# Mutating a helical minibinder against a DUF2695 protein

The binder covers an acidic surface on a DUF2695 domain-containing protein from Cytophagales. Aspartates and glutamates, on helices and an adjoining loop, accompany a small nonpolar patch of leucine, cysteine and alanine.

Target sequence: MSAKDEKQKRKALLNSFKQQQRDEKLAGLPLPLTELKALFDYLDEELSETDCDDTLLLTKQFLQKRNLPVTTVTEWLGDHGGYCDCEVLANVEEKFEDVL

Starting binder, 77 residues: SEEAARERAEYLARKHAYYGMLRQMRKALKKGEAKEVIEVFEEFMEEVREAGDKSDIARDVEARMRELVEKARAMAN

Predicted starting complex, target first:
Amino acid sequence: MSAKDEKQKRKALLNSFKQQQRDEKLAGLPLPLTELKALFDYLDEELSETDCDDTLLLTKQFLQKRNLPVTTVTEWLGDHGGYCDCEVLANVEEKFEDVL
Amino acid sequence: SEEAARERAEYLARKHAYYGMLRQMRKALKKGEAKEVIEVFEEFMEEVREAGDKSDIARDVEARMRELVEKARAMAN
Repeated sequence: MSAKDEKQKRKALLNSFKQQQRDEKLAGLPLPLTELKALFDYLDEELSETDCDDTLLLTKQFLQKRNLPVTTVTEWLGDHGGYCDCEVLANVEEKFEDVL
Repeated sequence: SEEAARERAEYLARKHAYYGMLRQMRKALKKGEAKEVIEVFEEFMEEVREAGDKSDIARDVEARMRELVEKARAMAN
């Protein structure tokens, strides 16, 4: 087996691992990906006009208005570093950037 | 208390501003706009320096921004 073939094998394994990680992120979402994207856009718009109060106030308003599971989603956000509206953008959006 | 509320408000204002800049840099990097990534970082560092901000949030955000700047510089070269 040539050195070129070994390099191609390693690249294929790494790519498969990265794809598995993205698939696991998508499968673990507590709401549709389109709604998650919309949440991030909503927070970006609202926080340009209103200061974060160190809670998930805006996030809960978004979820309630769209009839999404508030408790499930907010617990999931906290598990990923989103304990307030600005952290949802700073930490959770960053963490899931590869599937957005 | 009133003093605690004021200190919290100042902390939240810094956190929101720094996190906003960090998000702006991530969006610029995805668009391939390396110049904007570097310009936002320079603006952040000037603001931190002028304020004398030695807080943990400023240090954390700086470290994350430097990773983005490294990626942007590699892109421009």

Every structure and binding effect described here is predicted by computation, not measured.

The binder's first helix supplies most of the interface. Its R8, L12 and K15 meet the target loop around D54, while H16 and Y19 rest against target C86. Further along, R23, R26 and K30 face the target's D44, E93, E94 and E97. From the binder's third helix, R64 reaches target A90, N91 and E94.

## R23H and R26I

This variant is predicted to bind worse than the starting design. Binder R23 forms salt bridges with target D44 and E93, and R26 with E93 and E97. With both replaced, the model cannot place the binder reliably. Losing two positive charges opposite acidic residues is a plausible cause, though their effects cannot be separated.

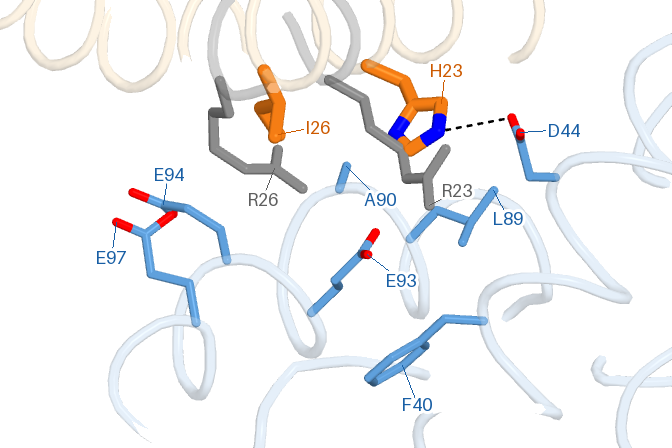
R23H and R26I near target D44, E93 and E97, with old side chains in gray, new ones in orange and target residues in blue. Dashes in these pictures mark polar contacts in a single prediction; the discussion ignores those that don't recur across predictions.

## K15Y

Tyrosine at position 15 makes the design less likely to bind, by the model. The lysine pairs with target D54 and E87 and lies against C86, whereas the variant has no dependable pose. A neutral ring cannot form those salt bridges, which suggests that charge matters here.

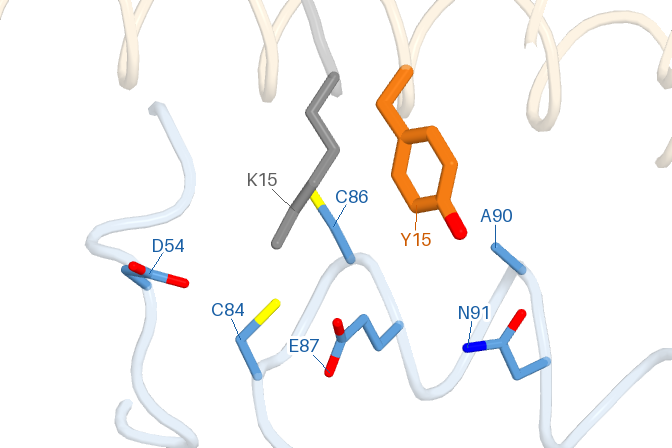
K15Y beside target D54, C86 and E87.

## H16I and K30E

These mutations leave the ranking about the same. Binder I16 touches target C52 where histidine touched C86. At position 30, a lysine resting against target E97 becomes a glutamate, bringing like charges together. Neither original side chain seems essential, although opposing effects could cancel. The starting design is retained.

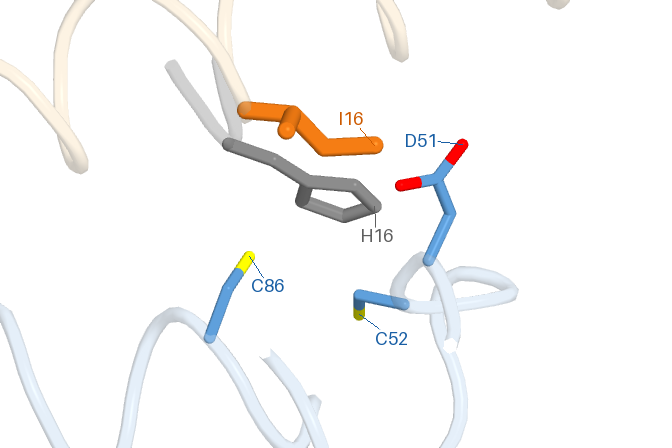
H16I with target D51, C52 and C86.

## R26H

Predicted binding is essentially unchanged by R26H. The arginine's salt bridges to target E93 and E97 and its hydrogen bond to the L89 backbone give way to a hydrogen bond with E94. Binder R23 also loses its bridge to target E93. The new bond may partly compensate, but the mutation is not kept.

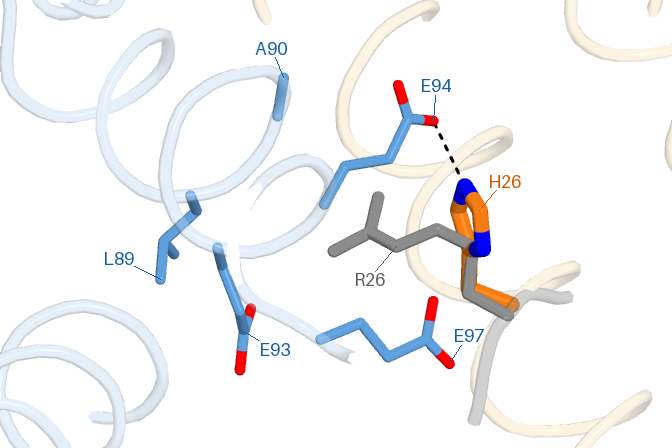
R26H facing target L89, E93, E94 and E97.

## R8T and L12A

Shortening these two side chains early in the first helix gives a variant that ranks level with the start. Binder T8 loses the arginine's salt bridge to target D54, while A12 still touches D54 but no longer D53. The lost contacts appear dispensable. Neither mutation is carried forward.

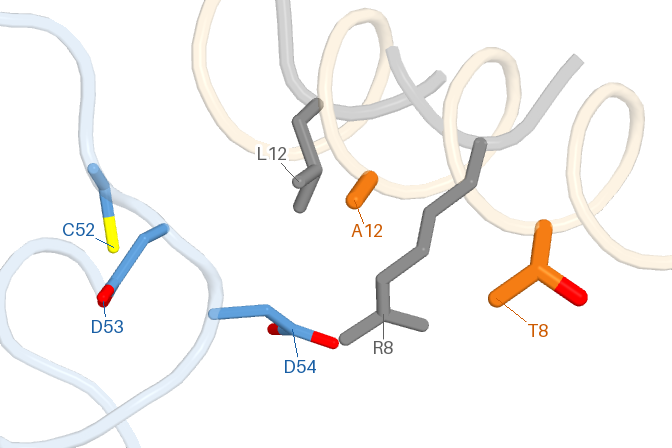
R8T and L12A beside target C52, D53 and D54.

## Y19R and R23K

This pair is predicted to bind far more weakly. Binder Y19 ordinarily covers target C86 and A90, and R23 bridges D44 and E93. The variant yields no trustworthy complex. Since lysine preserves the charge at 23, placing a charged arginine over the nonpolar patch is a reasonable suspect, but it is not tested alone.

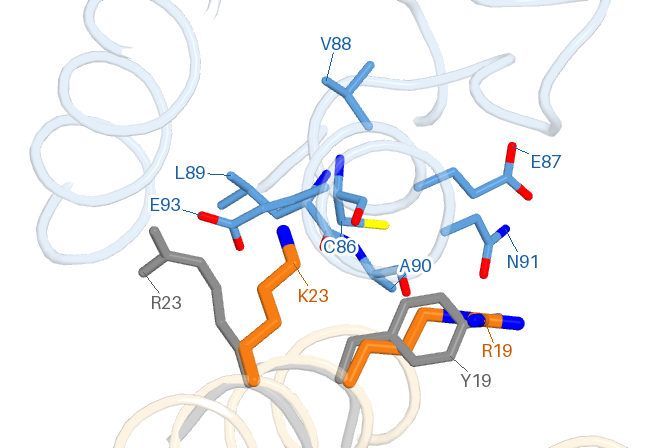
Y19R and R23K, laid onto the earlier design's pose, near target C86, L89, A90 and E93.

## Y19E and R23M

With glutamate and methionine at the same positions, the design ranks far lower than the start. Its placement on the target is uncertain. Glutamate would replace the ring over target C86 and A90 with a negative charge near E87, and methionine cannot form salt bridges. Either change could contribute.

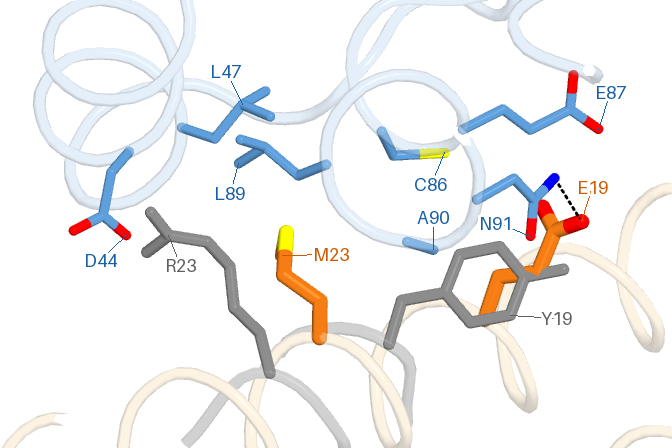
Y19E and R23M with target D44, C86, E87 and L89.

## L12F and R64V

By the model, this variant is much less likely to bind, and no reliable pose emerges. Binder R64 hydrogen-bonds to target N91 and the A90 backbone and pairs with E94, none of which valine can do. Phenylalanine may also be too bulky where binder L12 meets target D53 and D54.

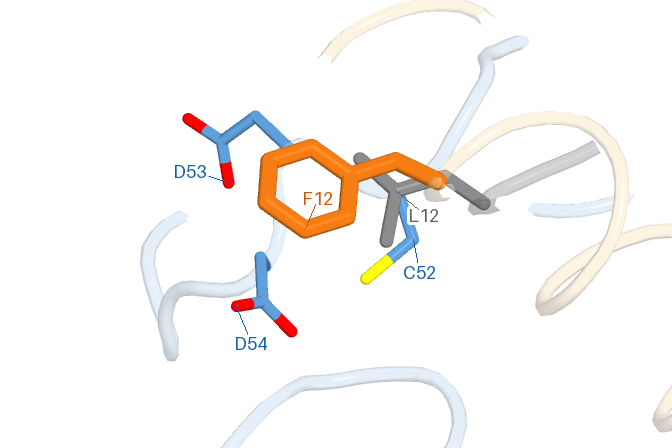
L12F next to target C52, D53 and D54.

## H16F and R64E

Predicted binding is far worse with these mutations. The new contacts cannot be assigned with confidence, but R64E reverses a charge that paired with target E94, and H16F enlarges a ring lying against target C86. Both variants lacking R64 fare badly, which suggests that it matters, although each carries a second mutation.

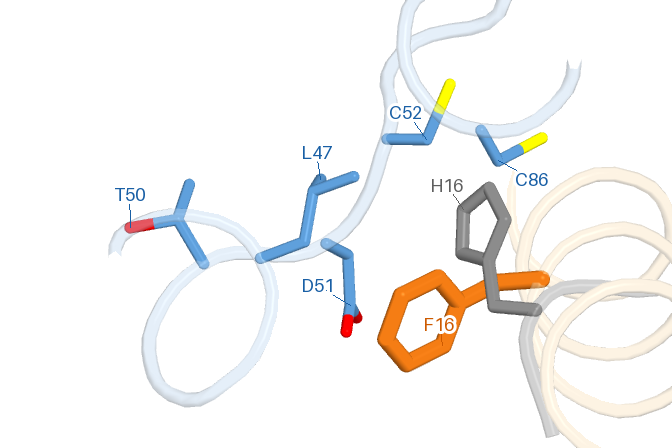
H16F near target L47, C52 and C86.

## A13K

A13K is predicted to bind better and becomes the best design so far. Neither alanine nor lysine at this first-helix position makes a persistent target contact, and binder L12 loses its contact with target D53. The contacts therefore do not explain the gain. Longer-range attraction to the acidic surface is one possibility.

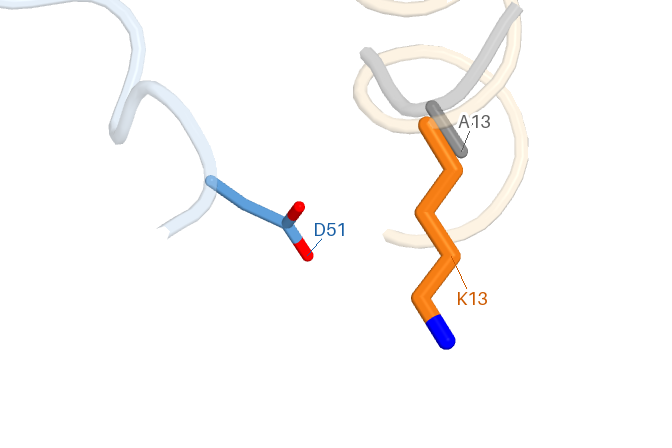
A13K with target D51.

## R8K and R26I

Added to the A13K design, this pair ranks far lower. Beforehand, binder R8 pairs with target D54, and R26 with E93 and E97; afterwards, the model finds no convincing arrangement. R26I has now appeared in two poorer variants, so a branched hydrocarbon may suit these glutamates badly, though neither variant isolates it.

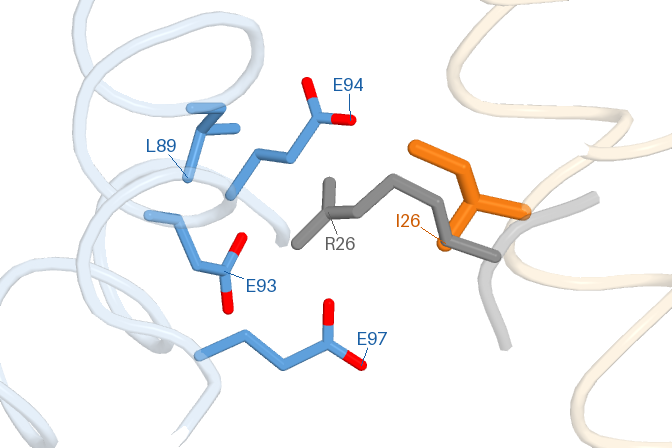
R26I opposite target E93, E94 and E97.

## H16Y

Tyrosine at 16 is predicted to bind more weakly than the best design so far. In that design, binder H16 rests on target L47. The tyrosine instead lies against target D51, C52 and C86 and hydrogen-bonds to the backbone of C52, D53 and D54. These contacts do not explain the loss, and they show that a busier interface need not rank higher.

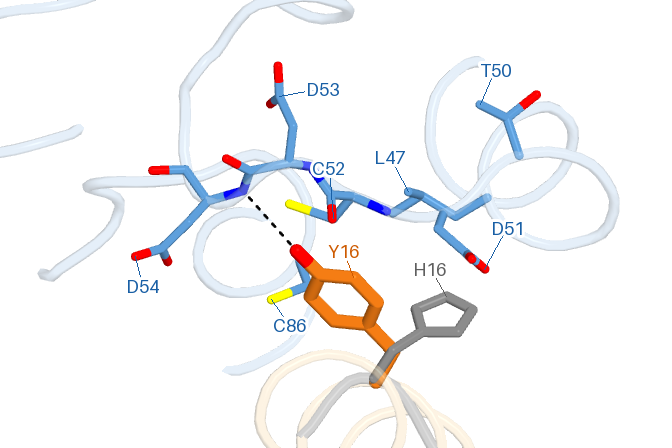
H16Y among target L47, D51, C52, D53, D54 and C86.

## G20M and R23Y

Together, these mutations give a design predicted to bind more tightly, and both are carried forward with A13K. Binder G20 has no stable contact, whereas methionine reaches target L47 and L89. Binder Y23 gives up the salt bridge to target D44 but lies against D44, L89 and E93. Elsewhere, binder H16 gains contact with target D51, and R26 a salt bridge to target E94.

Covering the leucines may be the benefit, and replacing glycine generally steadies a helix. Neither mutation can be credited alone.

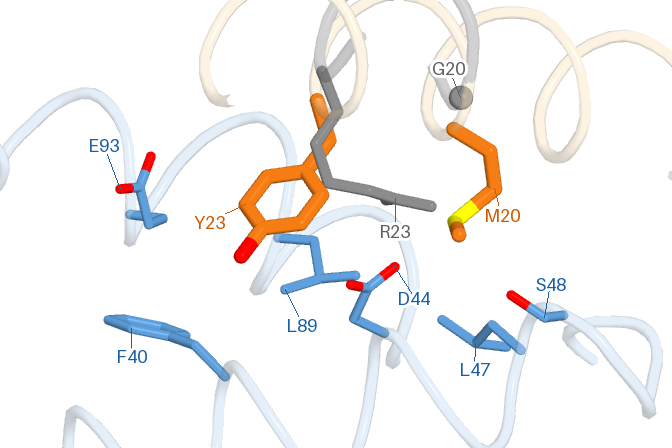
G20M and R23Y with target D44, L47, L89 and E93.

## Y23H and R26H

The double histidine variant ranks lower than the best design so far. Binder H23 hydrogen-bonds to target D44 and still touches L89, but covers less of the surface than tyrosine. Binder H26 exchanges salt bridges with target E93, E94 and E97 for a hydrogen bond to E94, and binder H16 loses contacts with target L47 and D51. R26H alone was tolerated earlier, so the cost may come from Y23H, the combination or the changed background.

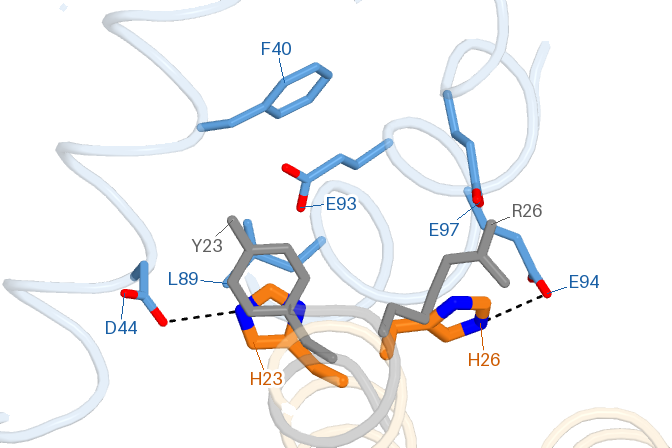
Y23H and R26H near target D44, L89, E93 and E94.

## Q24R and K30Q

This variant is more likely to bind, by the model, and becomes the best design so far. Binder K30 only grazes target L100 in the preceding design, whereas Q30 sits against E97 and hydrogen-bonds to it. Position 24 makes no lasting contact before or after, though arginine restores the positive charge removed at 30.

Binder H16 also shifts from target L47 and D51 toward C86 and D54, hydrogen-bonding to the latter, while binder Y23 loses contact with target E93. The gain could arise from either mutation or from this rearrangement.

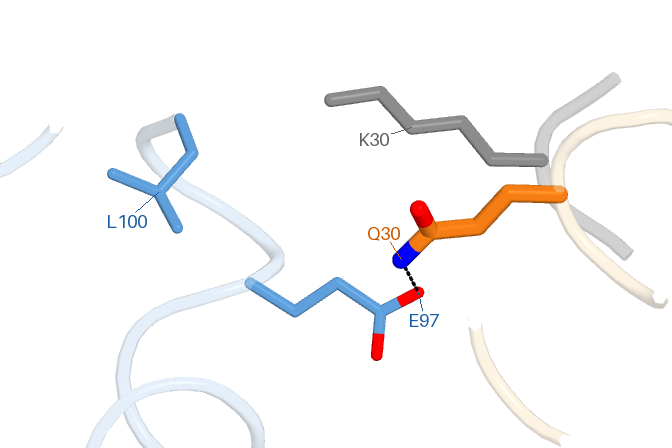
K30Q beside target E97 and L100.

## N77Q

N77Q makes no appreciable difference to predicted binding. This residue ends the binder chain, and neither amide side chain holds a contact with the target. Asparagine is retained.

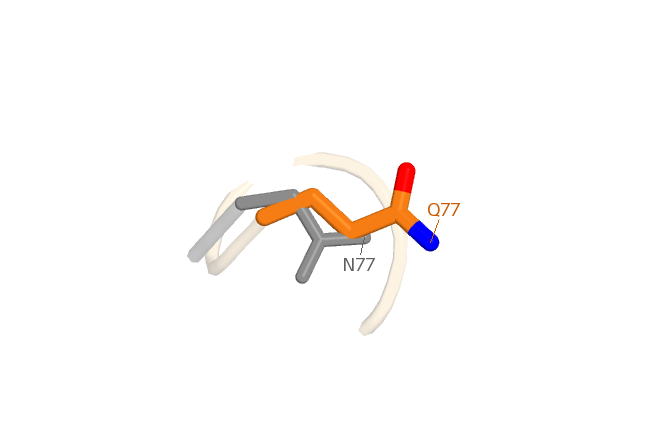
N77Q, with no target residue close enough to be drawn.

## H16Y and N77Q

The combination is predicted to bind worse. Binder H16 hydrogen-bonds to target D54 and the C52 backbone and touches C86. Tyrosine instead bonds to the target L47 backbone and rests on L47, D51 and C52, while binder M20 loses contact with target C86. Because N77Q alone is neutral, H16Y is the likely cause.

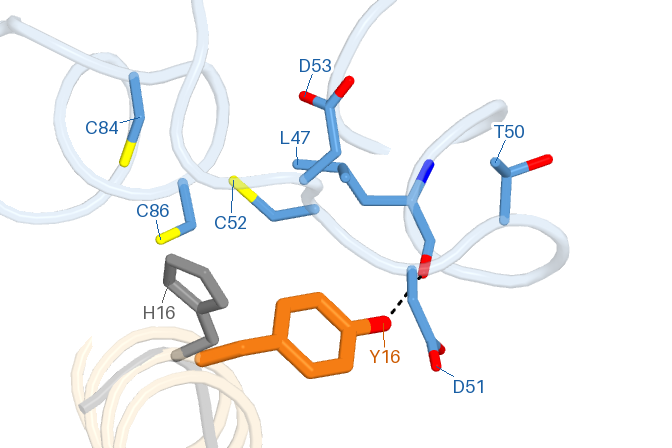
H16Y near target L47, D51, C52 and C86.

## E2P and H16Y

This variant ranks lower than the best design so far. Position 2, at the start of the binder's first helix, has no persistent target contact as either residue. Binder Y16 again turns toward target L47, and M20 again leaves target C86. An effect of proline cannot be excluded, but all the H16Y variants fall behind, suggesting that the larger ring fits this site poorly.

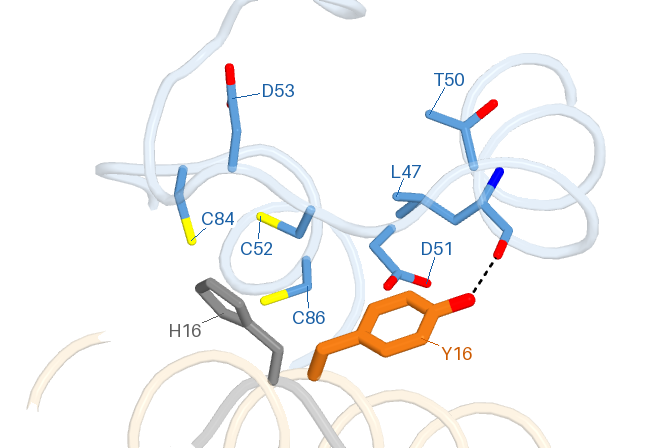
H16Y with target L47, D51, C52 and C86.

## The design with A13K, G20M, R23Y, Q24R and K30Q

The best design overall carries these five mutations. It ranks far higher than the start, and its interface is predicted with confidence.

Final sequence: SEEAARERAEYLKRKHAYYMMLYRMRKALQKGEAKEVIEVFEEFMEEVREAGDKSDIARDVEARMRELVEKARAMAN

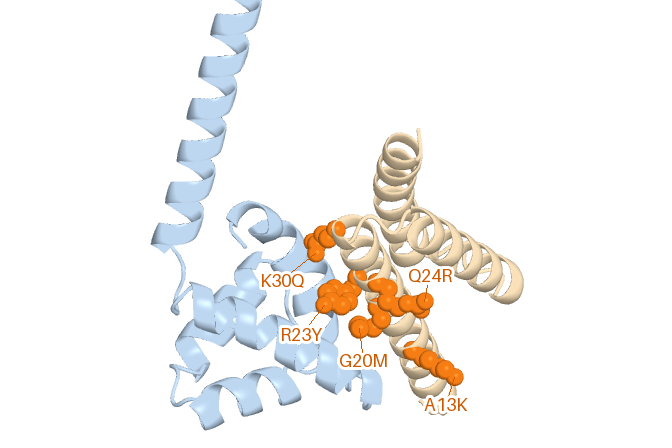
The whole final complex, with the target in pale blue, the binder in pale orange and side chains that differ from the start as orange spheres.

## What this target wants from a binder

The predictions favor a helix with a nonpolar center and positive or polar flanks. In the center, binder Y19, M20 and Y23 cover target L47, C86, L89 and A90, and Y23 also hydrogen-bonds to target D44. On one flank, binder K15 pairs with target D54 and E87, and the compact H16 fits against the target loop. On the other, binder R26 and K27 form salt bridges to target glutamates, Q30 hydrogen-bonds to target E97, and R64 engages target A90, N91 and E94. Lysine at binder position 13 is favored even without a direct contact, while positions 8 and 12 tolerate smaller side chains.

The clearest things to avoid, by the model, are tyrosines at binder positions 15 and 16. Paired mutations also argue, less decisively, against a charge at 19, isoleucine at 26 and the loss of arginine at 64.